A minibinder against thiopurine S-methyltransferase

The starting design, a 73-residue minibinder, laid each of its two strands alongside a strand of its target, thiopurine S-methyltransferase from Halomonas pellis, and rested its helices nearby.

Target: MTKKFRPSTSRNLTVFQGDIFSLTTADLDPVDLVYDRAALVALPFAMRPAYAEQILALTDGAPQLLIAFEYDSAEKDGPPFPVPPREIERHYAERYAITELSRKDVLQDSLNFREAGVSRFVEVAWRLVPKRSA

Starting binder: MARRRRSRVYVYLPTDDEEFVAELERMIAEDAEPPEVLDYILRHEGRLSAEEARRLLRRVGYSPDSQLEVILN

This is the structural model for those sequences.
């Protein structure tokens, strides 16, 4: 069972601790926007489909800013793991129109990746907007 | 009940860092403004600058008075 923490009340911030796979919609206020950074890319490949389904259920498919990475997994183990566009489409294209907002090679800003010998480390910001439904 | 116009931004952080949580609690107690709280969250997680992340968030509907819901593992 996931617990909600409100260490001090602010009208603009709620913090609670819990396993995201244990949360239900009863645990959350309605969500208007998802910022997914360091979460999808933190998961091994096998867990990402269940995570995406959980996020859709928890947020009712709210719009997302999703930060993902592209790099050759043979050059470095994750996390963060590479999540390429085709995989993002597999998770989300049924529910979302997916557009690229930015793409930048961030290797020079990522000492651990450079030291591991990674040759290219690309960060991509994706906009996920709910498709219209009838 | 009418839906509020301010965005509620969902942020999931899969690692539990006690210093991060304590500082976040202090910011809540001091009634810090949402952009200041979001800036702290974004700097803690790393690679995007807080300015760049906020700029991108605005393109998906974030506003400076957005509410935040932060889920910690």
């Amino acid at each position: 069972m996931t617990k909600k923490f409100r260490p001090s009340t602010s009208r603009n911030l709620t913090v609670f601790q819990g396993d995201i796979f244990s949360l239900t919609t009863a645990d959350l206020d309605p969500v208007d926007l998802v910022y997914d950074r360091a979460a999808l890319v933190a998961l091994p490949f096998a867990m990402r489909p269940a995570y995406a389904e959980q996020i859709l259920a928890l947020t009712d498919g709210a719009p997302q800013l999703l930060i993902a990475f592209e790099y050759d997994s043979a050059e470095k183990d994750g996390p963060p793991f590479p999540v390429p566009p085709r995989e993002i489409e597999r998770h989300y294209a049924e529910r979302y129109a997916i557009t690229e907002l930015s793409r930048k090679d961030v290797l020079q800003d990522s000492l651990n990746f450079r030291e591991a010998g990674v040759s290219r480390f690309v960060e991509v910001a994706w906009r996920l907007v709910p498709k219209r439904s009838a | 009940m009418a839906r509020r116009r301010r965005s509620r931004v969902y942020v999931y952080l899969p690692t539990d860092d006690e210093e991060f949580v304590a500082e976040l609690e202090r910011m809540i107690a001091e009634d810090a403004e949402p952009p200041e709280v979001l800036d702290y969250i974004l700097r803690h997680e790393g690679r995007l600058s807080a300015e760049e992340a906020r700029r991108l968030l605005r393109r998906v509907g974030y506003s400076p008075d957005s509410q935040l819901e932060v889920i910690l593992n």

All structures and outcomes here were predicted by computation, and none was tested experimentally. The binder's first strand paired with target Leu33 and Tyr35, its second ran along target Asn12 to Gly18, and its third helix covered target Leu65 and Leu101. Every replacement was made in the binder and compared with the reference, the best design up to that point, initially this one.

With R3H and L56W, the binder was predicted to hold the target less firmly. Binder Arg3 had no lasting contact, while Leu56 lay against target Leu65 and Leu101. Tryptophan may have been too bulky there, but the variant could not be placed reliably.

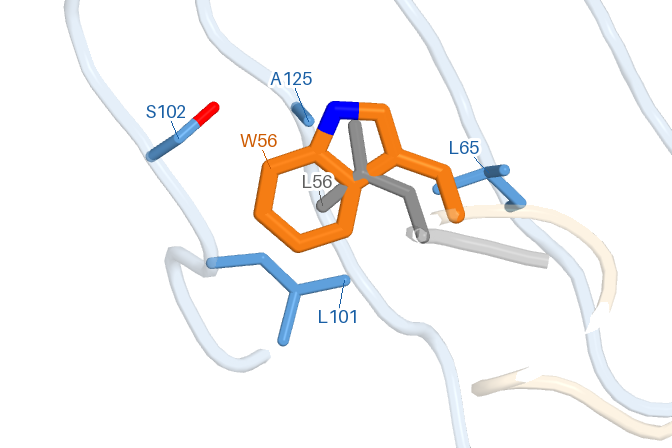
L56W near target Leu65 and Leu101, with the old side chain gray, the new one orange and target residues blue. Dashes in these pictures mark polar contacts in a single prediction; a bond that most other predictions lack is treated as absent in the text.

The P14F and V70W variant was far inferior to the reference in predicted binding. Binder Pro14 had touched target Ala38 and Ala39, and Val70 had paired with target Thr14 and Phe16. Either large ring might have crowded its site, though no trustworthy pose emerged.

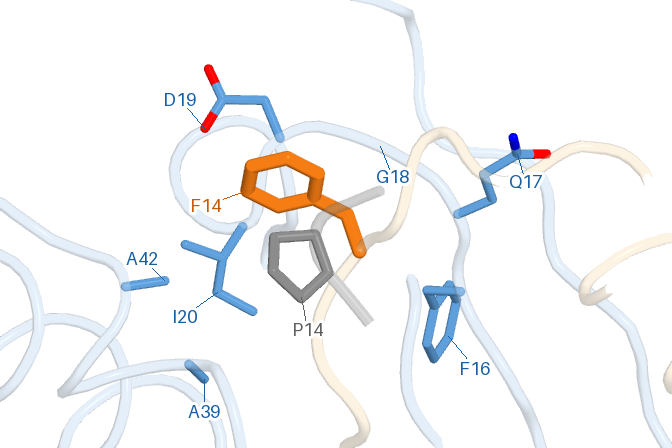
P14F near target Ile20, Ala39 and Ala42.

D16F with L57V looked like a long step backward in the predictions. Binder Asp16 had no regular partner, but Leu57 reached target Tyr35 and Leu65 from the third helix. Valine is shorter and less suited to helices, a possible cause that the uncertain pose left unconfirmed.

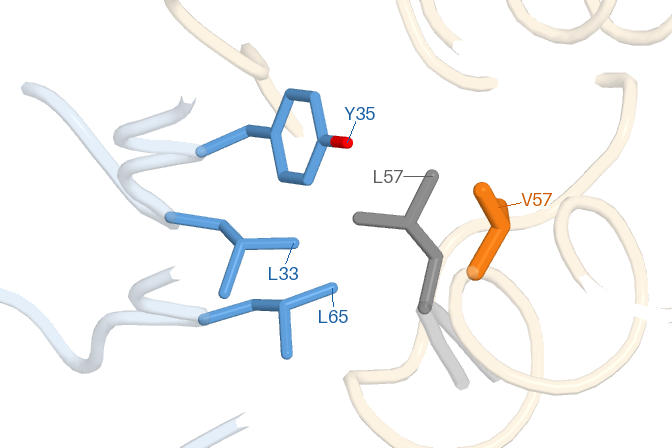
L57V near target Leu33, Tyr35 and Leu65.

The R6Q and V9E variant lost predicted affinity. Binder Arg6 had only grazed target Asp32, while Val9 sat on target Leu33. The new pose was unreliable, but a charge would plausibly be unwelcome against that leucine.

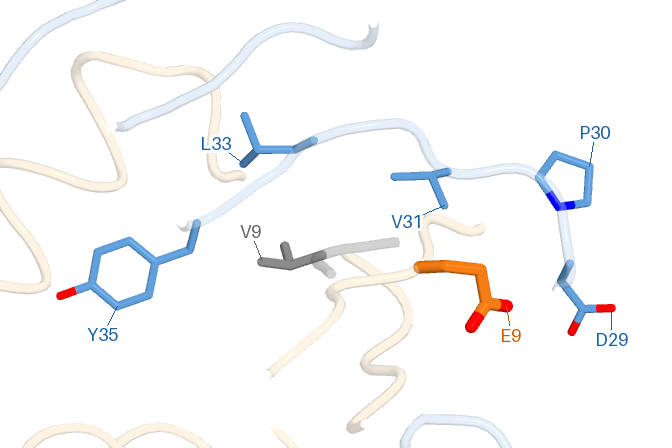
V9E near target Leu33 and Tyr35, with the variant laid onto the earlier design's pose.

For A53I with D65L, the computed verdict was detrimental. Binder Ala53 had brushed target Tyr35 and Leu65, and binder Asp65 had brushed target Asn12. Those faint contacts, with no dependable new pose, did not explain the loss.

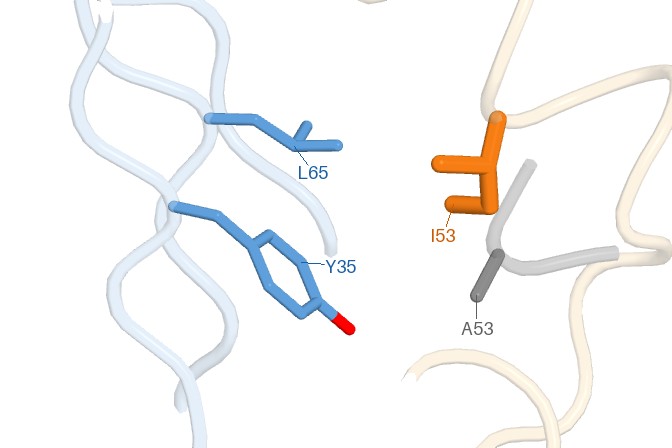
A53I near target Tyr35 and Leu65.

With E25Y, predicted binding ranked alongside the reference. Binder Glu25 had no stable contact, whereas the tyrosine met target Ser8 and Val15 and hydrogen-bonded to Gln17. Salt bridges also appeared elsewhere, yet the added contacts brought no clear benefit, and the reference stayed.

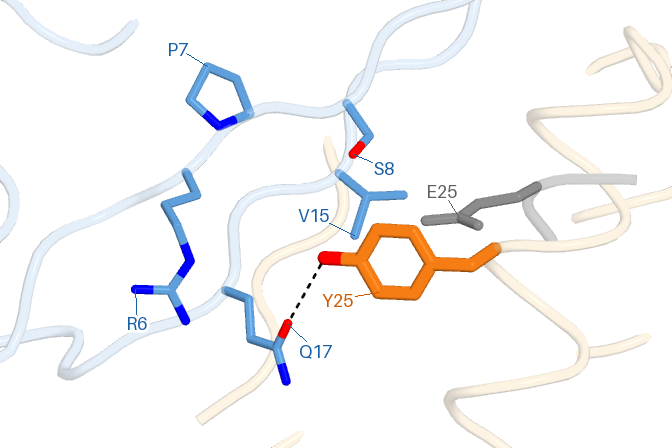
E25Y near target Ser8, Val15 and Gln17.

With D31N and L56P, the modelled grip was far weaker, and the pose was uncertain. Binder Asp31 had just skimmed target Ser10. Proline probably disturbed the helix that held binder Leu56 against target Leu65 and Leu101, although neither replacement was tried alone.

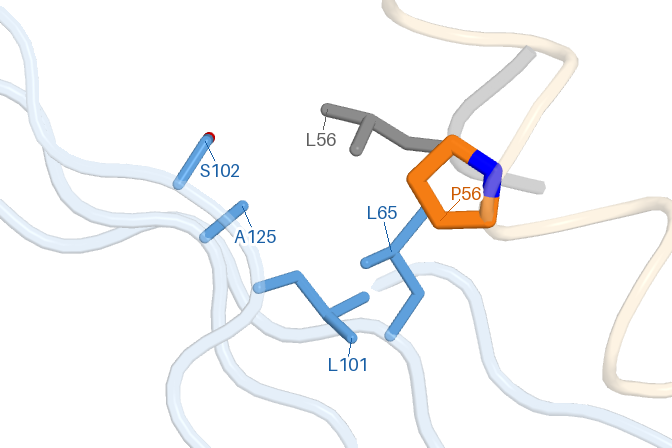
L56P near target Leu65 and Leu101.

Set against the reference, L42T with V70A was inferior in predicted binding. Binder Leu42 had leaned on target Tyr35, and Val70 on target Val15. Both replacements removed hydrophobic bulk, perhaps loosening the fit, but there was no credible pose to check.

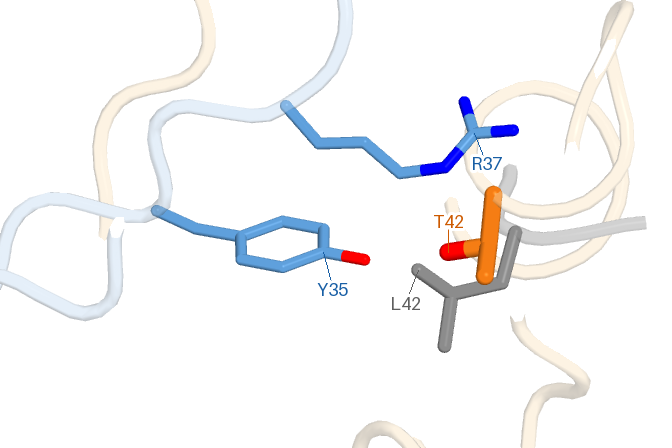
L42T near target Tyr35 and Arg37.

Y12P looked like a large improvement in predicted binding and became the reference. Binder Tyr12 had reached target Ile20, Ala39 and Tyr51, while the compact proline sat against target Asp36 and Ala39. Elsewhere, binder Arg6 gained a hydrogen bond to the backbone of target Arg11, and binder Ile28 met target Thr9 and Ser10. Removing the large ring, or stiffening the end of the strand, may have let the whole binder settle better.

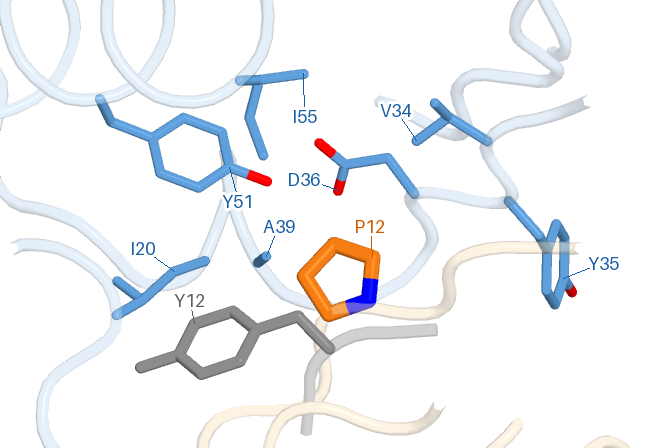
Y12P near target Ile20, Asp36, Ala39 and Tyr51.

The V9L variant kept its predicted affinity and was not retained. Leucine covered target Leu33 as valine had, suggesting that either hydrophobic side chain served, while other contacts were both gained and lost.

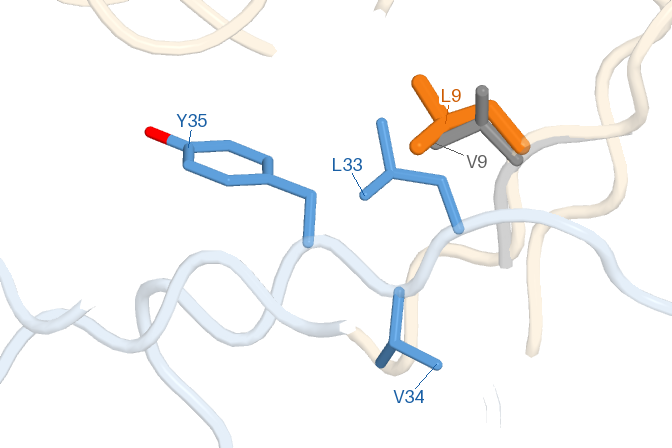
V9L near target Leu33, Val34 and Tyr35.

R5Q with P34L was computed to be strongly detrimental. Binder Arg5 had formed a salt bridge with target Asp32, which neutral glutamine lost. Leucine still touched target Asn12 as proline had, but binder Ala32 lost its backbone hydrogen bond to that residue. Either loss could have mattered.

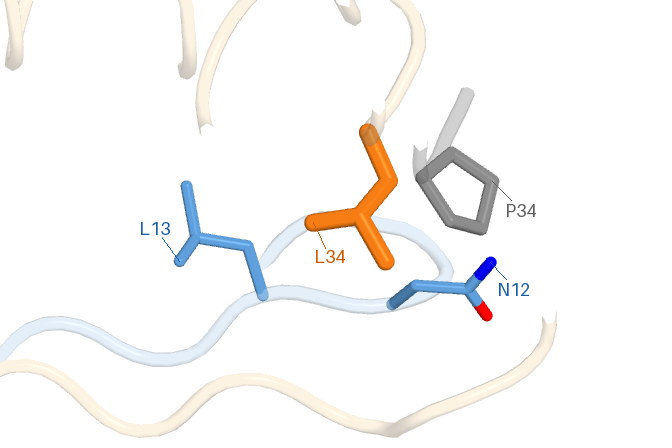
P34L near target Asn12 and Leu13.

With R5H and R8Y, predicted binding ranked far below the reference. Binder Tyr8 preserved the strand pairing but could not replace the salt bridge from Arg8 to target Asp29, and binder His5 lost the one to target Asp32. This acidic target loop seemed to favor positive neighbors.

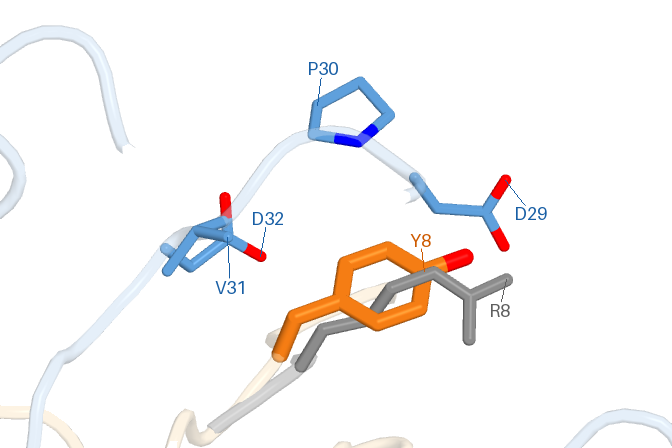
R8Y near target Asp29, Val31 and Asp32.

With R47E and E69F, the binder was expected to hold on far less firmly, and its pose shifted. Binder Arg47 had rested on target Phe69 and Phe121; the glutamate bridged to target Arg37 but approached the like charge of target Glu123. Binder position 69, formerly near target Asp29, now paired with target Leu33 and Tyr35. The second strand had apparently taken the first strand's place.

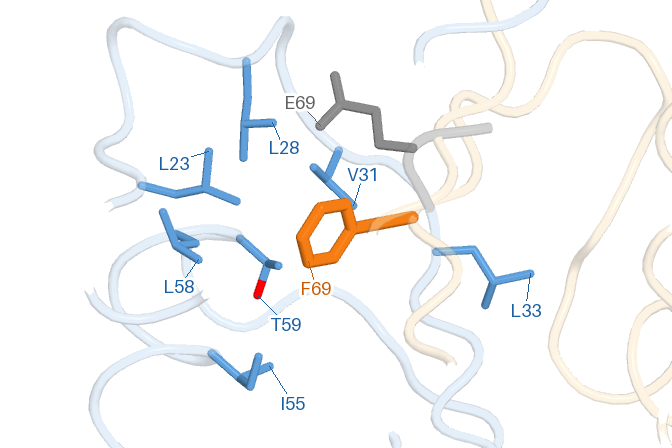
E69F near target Leu28, Val31 and Leu33, with the old binder laid onto the new pose.

The Y10F and L68V variant proved superior in predicted binding and became the reference. Both positions kept their backbone pairing. Binder Tyr10 had lain among target Leu28, Val31, Val34, Ile55 and Thr59; phenylalanine kept Leu28 and Val31 and met Ile20, Leu23 and Leu58. Binder Val68 picked up target Leu13. Dropping a hydroxyl may have suited the greasy pocket, and valine favors strands, but their contributions could not be separated.

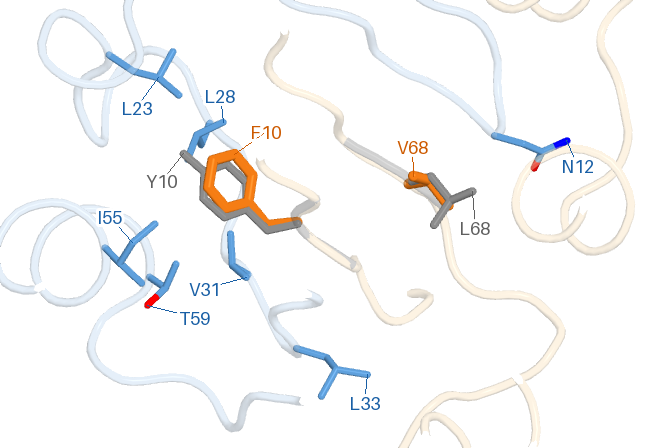
Y10F and L68V near target Asn12, Leu23, Leu28 and Val31.

D31N with Q67H looked like a major setback in the predictions. Binder Asp31 by now formed a salt bridge with target Arg11, which asparagine gave up. Binder His67 reached target Asn12, Leu13 and Thr14 but lost the glutamine's hydrogen bond to the Arg11 backbone. Releasing that arginine on both counts was probably costly.

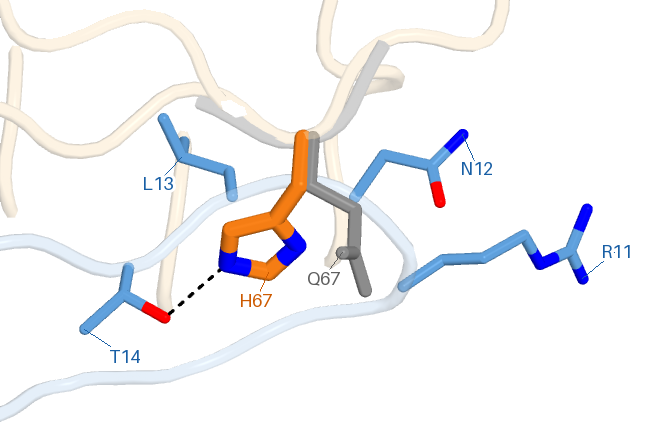
Q67H near target Arg11, Asn12, Leu13 and Thr14.

The E69I and I71S variant gained predicted affinity and became the reference. Binder Glu69 had sat near the like-charged target Asp29, whereas isoleucine lay against target Thr14 and Phe16. Binder Ile71 had pressed on target Phe5, Phe16, Ile20 and Leu23, and serine made only glancing contacts. Relieving repulsion may have outweighed the lost packing, or the smaller serine may itself have helped.

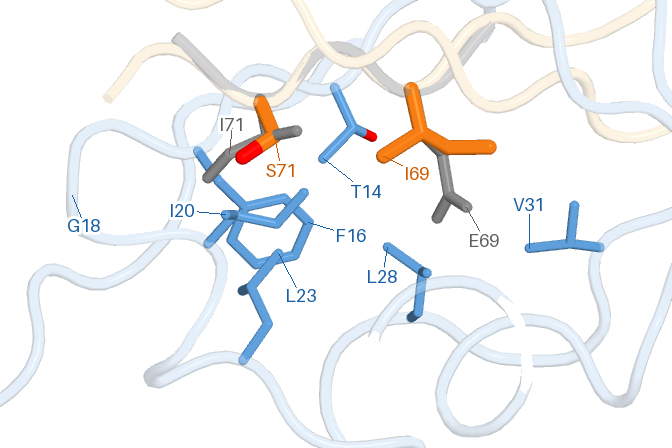
E69I and I71S near target Thr14, Phe16, Ile20 and Leu23.

S7P with E45Y was detrimental by computation. Binder Pro7 touched target Asp32 as serine had. Binder Tyr45 kept the glutamate's backbone hydrogen bond to target Arg37 and added packing on Arg37 and Ala38. However, binder His44 lost its bond to Arg37 and Leu48 left target Glu123, hinting at a disturbed loop.

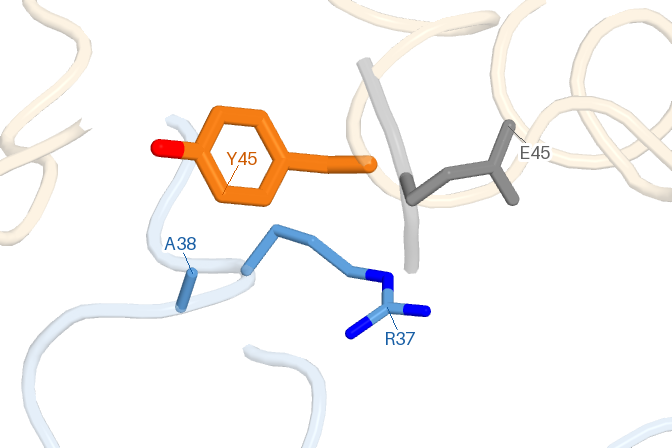
E45Y near target Arg37 and Ala38.

With V9L and Y62W, predicted binding ranked level with the reference, which stayed. Binder Leu9 again covered target Leu33 as valine had, and Trp62, like the tyrosine before it, scarcely reached that residue, so the extra bulk seemingly had little to do.

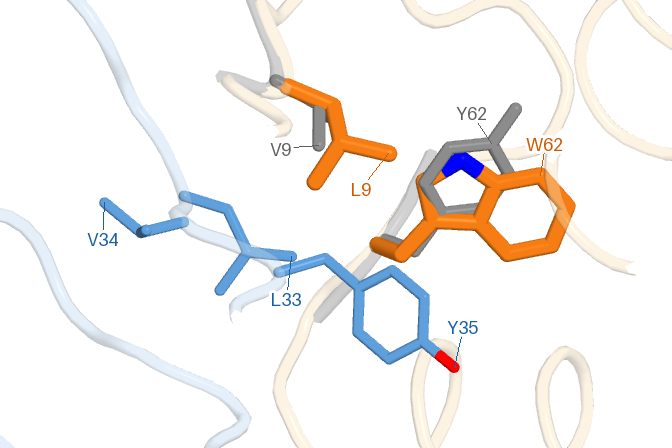
V9L and Y62W near target Leu33, Val34 and Tyr35.

The best design therefore carried Y10F, Y12P, L68V, E69I and I71S. Its predicted binding was far better than at the start, and its interface was modelled with confidence.

Final binder: MARRRRSRVFVPLPTDDEEFVAELERMIAEDAEPPEVLDYILRHEGRLSAEEARRLLRRVGYSPDSQVIVSLN

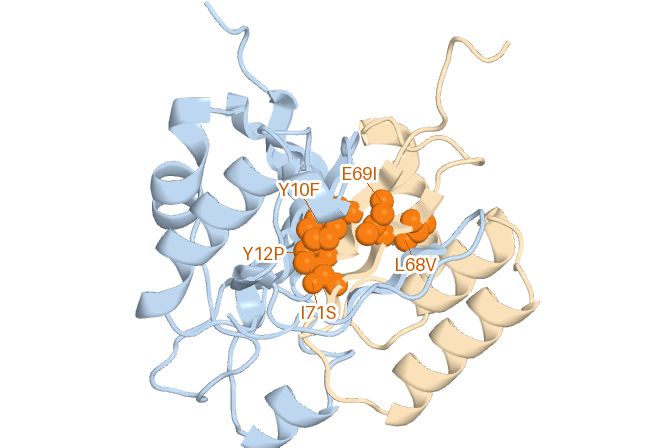
The final complex, with the target pale blue, the binder pale orange and side chains that differ from the start as orange spheres.

The predictions favored a binder that paired with both target strands, through binder positions 8 and 10 on one side and 68, 70 and 72 on the other. They favored valine or leucine at 9, phenylalanine in the hydrophobic pocket at 10, and proline over tyrosine at 12, the only gain traced to a single replacement. Valine at 68 arrived together with Phe10, and isoleucine at 69 together with serine at 71. Binder Leu42, Leu56 and Leu57 covered the hydrophobic surface formed by target Tyr35, Leu65 and Leu101.

Around that core, the predictions favored binder Arg5 and Arg8 by the acidic loop, Asp31 and Gln67 by target Arg11, and Arg47 against the target's phenylalanines. The changes to avoid, judging only from paired replacements, were removing those polar partners, adding charge at 9, putting proline or tryptophan at 56, and either enlarging or shrinking Val70. Extra contacts alone did not ensure better predicted binding.